Designing a minibinder for a bacterial DUF4154 domain-containing protein

The target is a DUF4154 domain-containing protein from bacteria.

Target sequence: MAARIVGRAATLAALACAFGVPAGAQSTLVERQSKVEAAFLRNFARYVSWPAQAFTDESGPWNVCVIDDNHFDASLEQTFQGRLEQGRPFAVRRAVSPEALSSCHIVFVGGVSPALRRAALTQVRGRPVLTVGNTPDFLAEGGVVRLLAGERIEMSINLDQARRASLGIPAKLLEVSNEVIENGSLRRLR

Starting binder: MTEKEKFKELAKEIKEEYEKVKKEKTEDSPTKLHLLDLMIYIVEFLGEKNYRLLKFLYDLYKN

Co-folded model of the target and the binder:
């Protein structure tokens, strides 16, 4: 007897909760994830150190390249529009093939095929290019930063690969990372 | 102090800094607002689970 009355009260509470969650909230979360990812790409230019040889002249732009499956809408370019970092503007490039990545400082590799992802990473191997990806095996494939921008932002860094690329990763960035690969060993920090 | 309490204090400070920079309208304001915009998204939509990263971003912003 009491369970039926409680069930009806729970039905009214569930109905009120259903009306309080608009259908648009789910798509807004996805859009925020992409915006967070773009903002991290811009912030990496501030915190990661490139060797001087990565730039062809003193005022040349940061070349931020994406090779992805249309993961970003126009907000990617807006994140970088009219912005300077260390006196350098940003040039955003949507790469159609791995060969277009040779002049990049930052490369985002989205949810493309594993073959294309590996080809992109091979193209930039050993060069001072910060590779950022959002796939589970990204670090094992030779990427430098894996960024999972869900409800919790999780960042994992392959410090061995960063060093091979002559990139400086500040200690404070490593301290807030969830996982770091160093000297071939995975260290879980968070 | 709990991480939830630390998050609330940090969120308040970030929001105050955002309004200050928006009001100042200096040459550096667009760059500062862009950096703060990420932190505001973390505060408003992702929440206290991200306290340590939020603190890292804000400390770098200030320095």
């Amino acid at each position: 007897m009491a369970a039926r009355i409680v069930g009806r009260a729970a039905t009214l509470a569930a109905l009120a909760c259903a009306f309080g969650v608009p259908a648009g909230a789910q798509s807004t979360l996805v859009e925020r994830q992409s915006k967070v990812e773009a903002a991290f790409l811009r912030n990496f230019a501030r915190y990661v150190s490139w060797p001087a040889q990565a730039f062809t002249d003193e005022s040349g732009p940061w070349n931020v390249c994406v090779i992805d499956d249309n993961h970003f809408d126009a907000s990617l370019e807006q994140t970088f529009q009219g912005r300077l970092e260390q006196g350098r503007p940003f040039a955003v490039r949507r790469a159609v093939s791995p060969e277009a990545l040779s002049s990049c400082h930052i490369v985002f590799v989205g949810g493309v095929s594993p073959a294309l992802r590996r080809a992109a990473l091979t193209q930039v191997r050993g060069r001072p290019v910060l590779t950022v990806g959002n796939t589970p095996d990204f670090l094992a494939e030779g990427g430098v930063v894996r960024l999972l921008a869900g409800e919790r932002i999780e960042m994992s860094i392959n410090l061995d690969q960063a060093r091979r690329a002559s990139l400086g990763i500040p200690a404070k960035l490593l301290e807030v990372s969830n996982e770091v690969i160093e000297n071939g060993s995975l260290r879980r920090l968070r | 102090m709990t991480e939830k309490e630390k998050f609330k204090e940090l969120a308040k400070e970030i929001k105050e800094e955002y309004e200050k920079v928006k009001k100042e309208k200096t040459e550096d304001s667009p760059t500062k607002l862009h950096l703060l915009d990420l932190m505001i998204y973390i505060v408003e939509f992702l929440g206290e689970k991200n306290y340590r990263l939020l603190k890292f971003l804000y400390d770098l912003y200030k320095n």

All structures and binding effects here are predicted from computer models, not measured.

1. The binder's Tyr41, in helix 2, rests against target Arg32, while its Arg52, in helix 3, lies near the like charge of target Arg190. Is Tyr41Ser + Arg52Lys predicted to harm or help the complex? To harm it, so the starting design stays. The variant has no reliable pose. Serine probably gives up the ring's packing and lysine keeps the positive charge, but their effects cannot be separated.

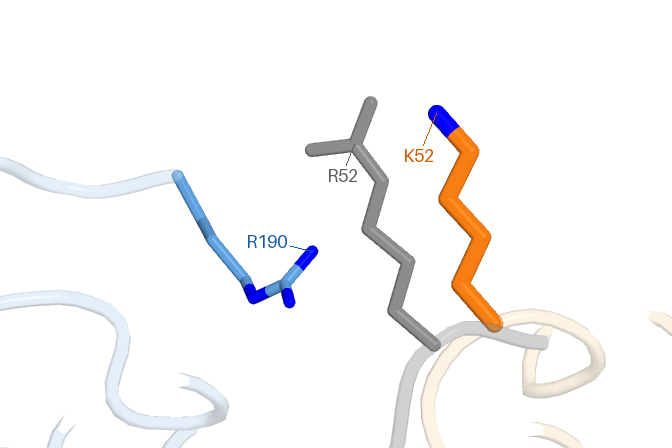
Arg52Lys beside target Arg190, with the old side chain in gray, the new one in orange and the target in blue. Here and below, any dashes link polar atoms that lie close in one sampled model; a bond that most other predictions lack is treated as absent in the text.

2. In binder helix 3, Leu53 touches target Phe40 and Ile153, and Phe56 touches target Lys172, Leu173 and Val176. Would Leu53Pro + Phe56Asn hurt the binder's grip? Yes, it is expected to weaken binding. The new contacts are uncertain, and either substitution could be responsible: proline tends to break helices, and asparagine is a poor match for a largely nonpolar surface.

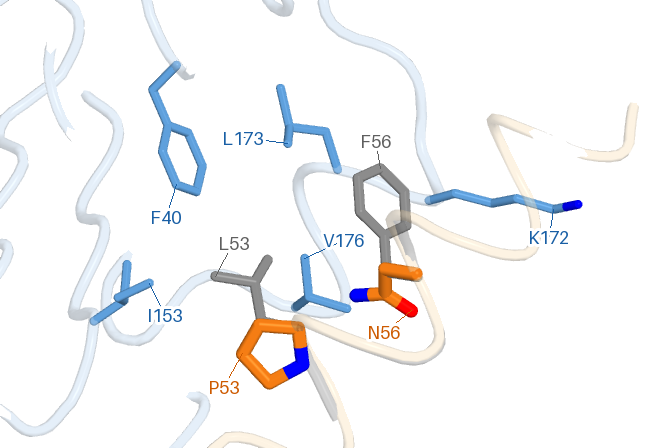
Leu53Pro + Phe56Asn laid onto the earlier design's pose, with target Phe40, Ile153, Lys172, Leu173 and Val176.

3. What is the predicted outcome of Arg52Phe, which removes the binder's positive charge near target Arg190? A reduction in binding. No dependable structure explains why, but removing a possible repulsion is evidently not enough when an aromatic ring replaces the arginine.

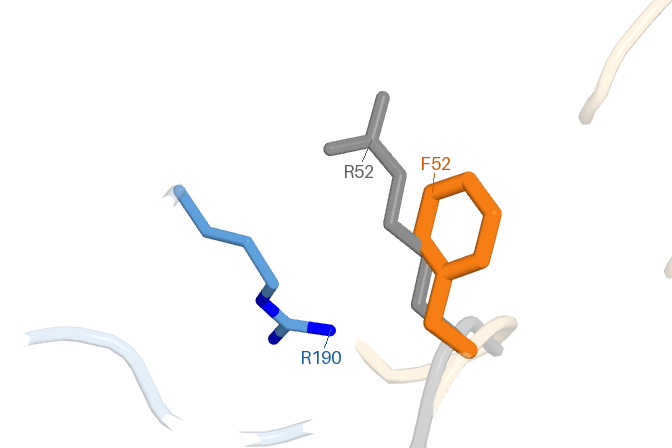
Arg52Phe with target Arg190.

4. His34, in binder helix 2, lies against target Arg83. Is His34Tyr harmful or helpful to the modelled complex? Harmful. The larger ring may not fit where histidine does, though the variant cannot be placed firmly enough to tell.

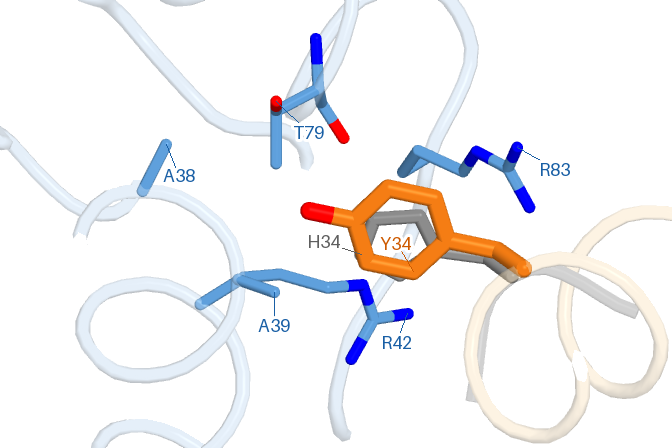
His34Tyr laid onto the earlier design's pose, with target Ala38, Ala39, Arg42, Thr79 and Arg83.

5. Further along binder helix 2, Leu38 contacts target Val36, Ala39 and Phe40, and Phe45 contacts target Arg32. Would Leu38Thr + Phe45Tyr loosen the binder's hold? No, predicted binding improves greatly, and this becomes the best design so far. Thr38 sits against target Lys35 and Val36, while Tyr45 has no lasting partner. Binder His34, Ile42 and Asn50 gain packing against target Gln78, Val36 and Ile153, respectively. The smaller threonine may let the helix settle more snugly, although neither substitution is tested alone.

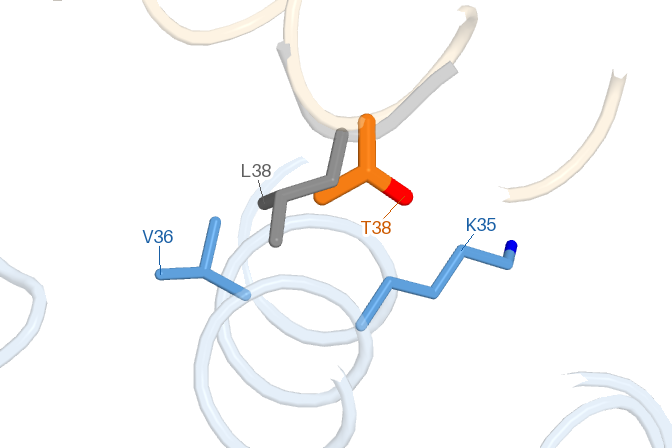
Leu38Thr with target Lys35 and Val36, the earlier binder laid onto the variant's pose.

6. Binder Tyr41 now lies across target Arg32 and Val36, and the binder's terminal Asn63 grazes target Arg46. What does Tyr41Trp + Asn63Trp do to computed binding? It reduces it sharply. Trp41 keeps the same partners and adds target Leu29, while Trp63 still only brushes target Arg46. These contacts do not explain the loss, and both original residues stay.

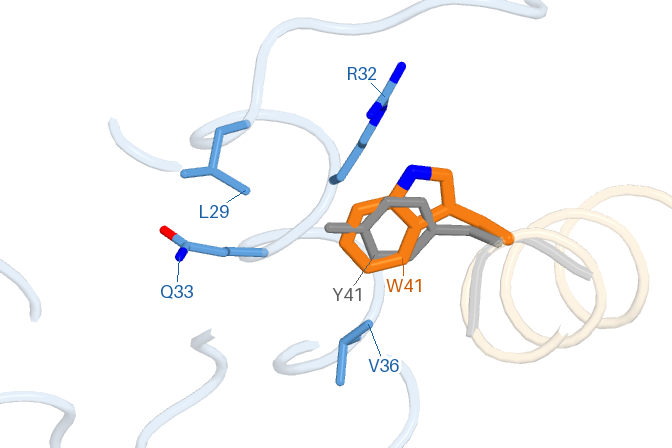
Tyr41Trp with target Leu29, Arg32, Gln33 and Val36.

7. In binder helix 2, Thr31 lightly touches target Gln78 and Gln81, and Asp37 forms a salt bridge with target Arg32. Does Thr31Ser + Asp37Glu help or harm the complex? It is predicted to harm it. Ser31 hydrogen-bonds to the backbone of target Gln78, Thr79 and Gln81 and meets target Arg83, and binder Leu35 gains contact with target Ala39. Glu37, however, finds no steady partner. Its extra length may spoil the salt bridge's geometry, at a cost the new contacts do not repay.

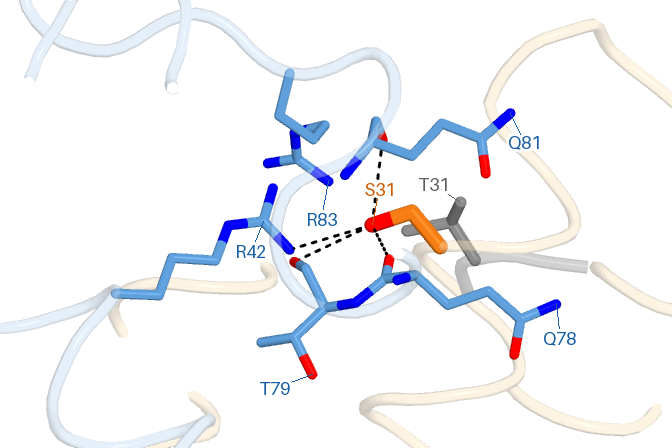
Thr31Ser with target Arg42, Gln78, Thr79, Gln81 and Arg83.

8. Ile42, in binder helix 2, nestles against target Val36 and Ile153. Binder Arg52 leans on target Arg190, with target Arg152 also close. Would Ile42Met + Arg52Gln hurt the binder's grip? Yes, predicted binding weakens. Met42 retains only target Val36, and Gln52 still touches target Arg190. Binder Asn50 and Leu57 pick up target Arg152 and Asn43, respectively, but binder Asp37 loses its salt bridge. That loss and the reduced nonpolar packing may outweigh any relief from charge repulsion.

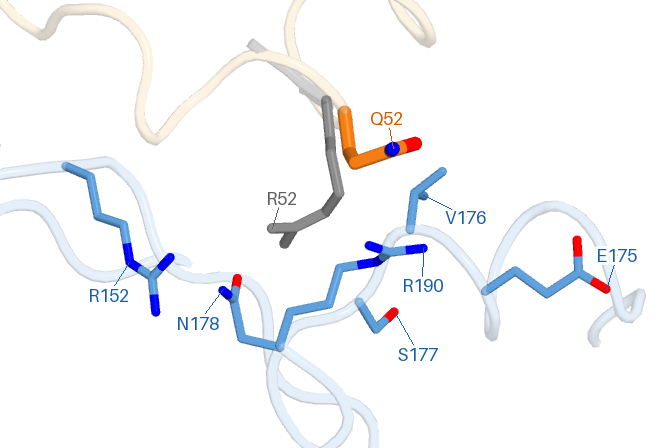
Arg52Gln with target Arg152, Glu175 to Asn178, and Arg190.

9. Leu57, in binder helix 3, covers target Ala39 and Phe40. What is the binding outcome of Leu57Lys? A large predicted reduction. No trustworthy pose emerges, but the likely cause is the cost of placing a charge against a nonpolar patch that leucine suits well.

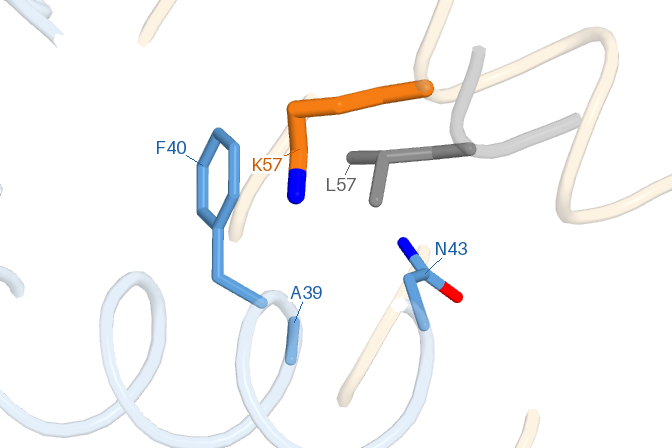
Leu57Lys with target Ala39, Phe40 and Asn43.

10. Lys49, in the loop between binder helices 2 and 3, runs along target Glu151 and Arg152, while binder Arg52 sits near target Arg152 and Arg190. Is Lys49Gln + Arg52Glu harmful or helpful? Very harmful to predicted binding, and the variant's position on the target is unclear. Glutamate might seem a natural partner for the target's arginines, but the pair also removes a positive charge beside target Glu151. The packing of the long original side chains may matter too.

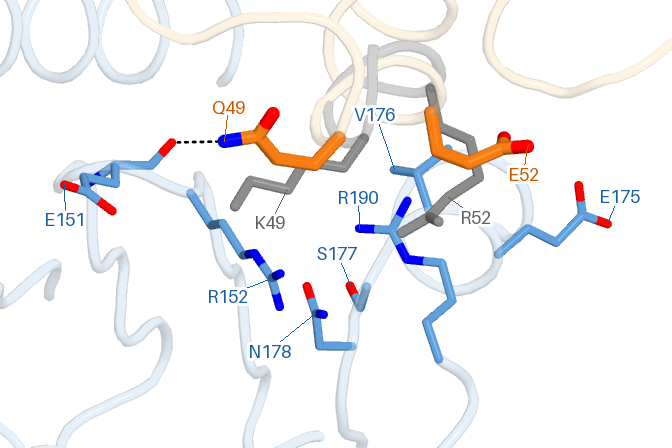
Lys49Gln + Arg52Glu with target Glu151, Arg152, Glu175 to Asn178, and Arg190.

11. On binder helix 2, Leu35 touches target Arg42, and Ile42 touches target Val36 and Ile153. Would Leu35Tyr + Ile42Tyr weaken the binder's hold? Yes, modelled binding falls steeply. Without a reliable pose the reason is tentative, but either bulky ring could crowd the helix away from the target.

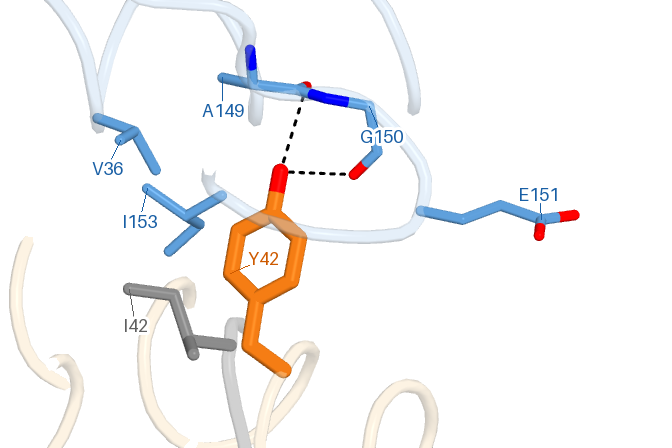
Ile42Tyr with target Val36, Ala149, Gly150, Glu151 and Ile153.

12. What is the outcome of Ile42Val, which trims one carbon from the binder side chain spanning target Val36 and Ile153? A large drop in predicted binding. Val42 only skims target Val36 and no longer reaches Ile153, and a new salt bridge from binder Lys49 to target Glu151 does not compensate. Since the methionine and tyrosine variants also fare worse, albeit in pairs, the site seems to favor isoleucine's particular size and shape.

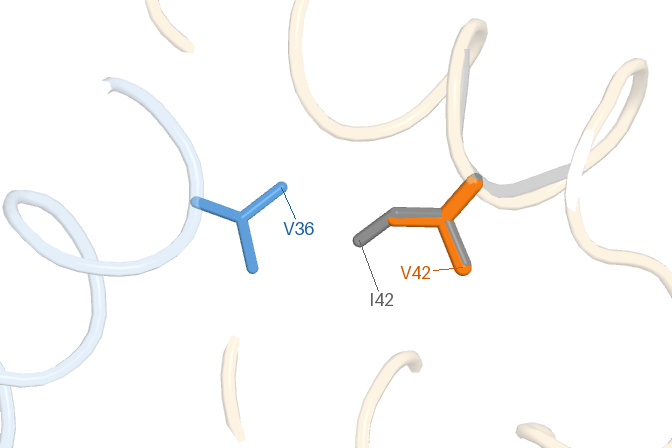
Ile42Val with target Val36, the earlier binder laid onto the variant's pose.

13. Binder Tyr45 has no stable contact, whereas binder Leu53 sits on target Phe40, Ile153 and Val176. Is Tyr45Glu + Leu53Tyr harmful or helpful to the predicted complex? Helpful, and both substitutions join the best design so far. Glu45 also stays free of the target. Tyr53 keeps leucine's partners, extends to target Glu154 and Met155, and hydrogen-bonds to the backbone of target Met155, Val176 and Asn178 and to the Asn178 side chain. Binder Arg52 also gains contact with target Val176. A ring tipped with a hydroxyl plausibly suits this nonpolar site with its polar rim, though Glu45 may contribute as well.

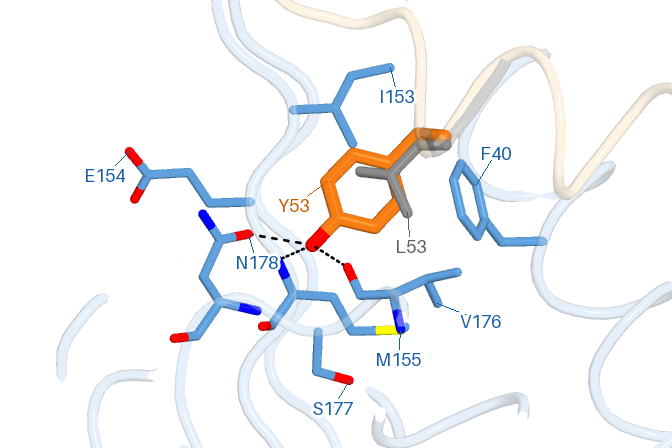
Leu53Tyr with target Phe40, Ile153 to Met155, and Val176 to Asn178.

14. Asp59, in binder helix 3, just reaches target Lys172. Would Asp59Glu hurt the binder's grip? No, binding is expected to hold about steady, and Asp59 is kept. The longer glutamate forms a salt bridge with that lysine, but competition from water and the cost of fixing flexible side chains may cancel the benefit.

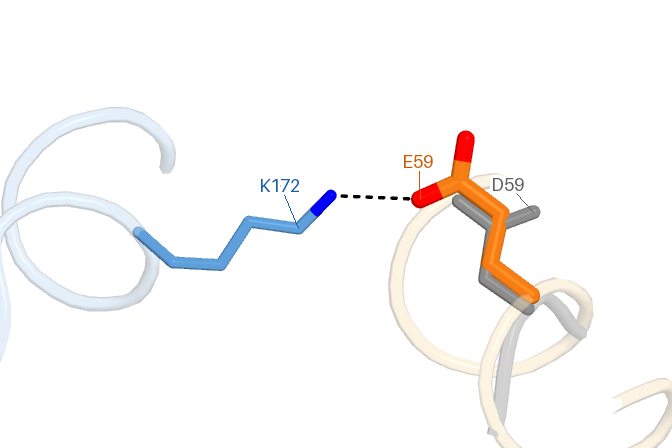
Asp59Glu with target Lys172.

15. Leu60, near the end of binder helix 3, presses against target Arg42, Asn43 and Arg46. What is the predicted binding outcome of Leu60Gly? An improvement, and the substitution is kept. The Gly60 backbone hydrogen-bonds to target Arg83. Binder Thr31 gains a hydrogen bond to the backbone of target Gln78 and contact with target Gln81, and binder Leu35 meets target Ala39. Glycine usually destabilizes a helix, but removing leucine from this polar patch may let the binder seat itself better.

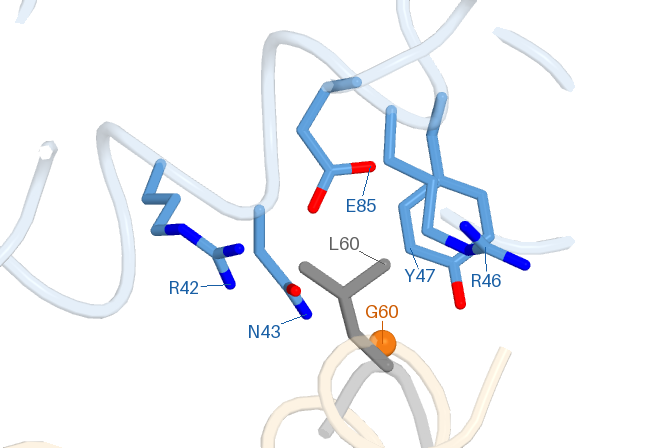
Leu60Gly with target Arg42, Asn43, Arg46, Tyr47 and Glu85.

The best design overall carries Leu38Thr + Phe45Glu + Leu53Tyr + Leu60Gly. Its interface is modelled with confidence, and its predicted binding is far better than the starting design's.

Final sequence: MTEKEKFKELAKEIKEEYEKVKKEKTEDSPTKLHLLDTMIYIVEELGEKNYRYLKFLYDGYKN

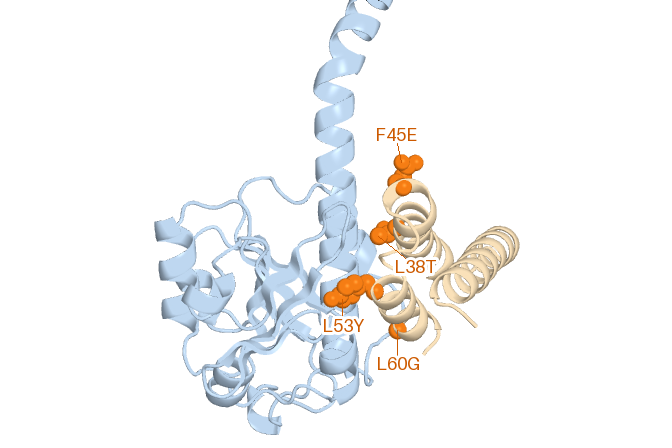
The whole final complex, with the target in pale blue, the binder in pale orange and the side chains that differ from the start as orange spheres.

Against this target, the predictions favor a closely fitted nonpolar center. Binder position 42 prefers isoleucine against target Val36 and Ile153, and position 57 prefers leucine to a charged lysine over target Ala39 and Phe40. Binder Phe56 supplies an aromatic ring against target Phe40, Phe44, Tyr47, Leu173 and Val176. The best design also has a compact threonine at 38 and a tyrosine that both packs and hydrogen-bonds at 53, each introduced alongside a substitution at 45, a position that ends up without a steady contact.

Around that center, the predictions favor keeping the binder's polar contacts: His34 with target Gln78 and Thr79, Asp37 with target Arg32, Lys49 with target Glu151, and Asn50 with the backbone of target Glu151 and Ile153. They also favor arginine at binder position 52, despite the nearby positive charge, and glycine over leucine at 60. They argue against shortening the binder's Ile42, charging position 57, or introducing tyrosine at 34 or phenylalanine at 52. On the weaker evidence of paired substitutions, they also discourage proline in helix 3, a longer acid at 37, serine at 41, and bulkier rings at 35, 41 and 42.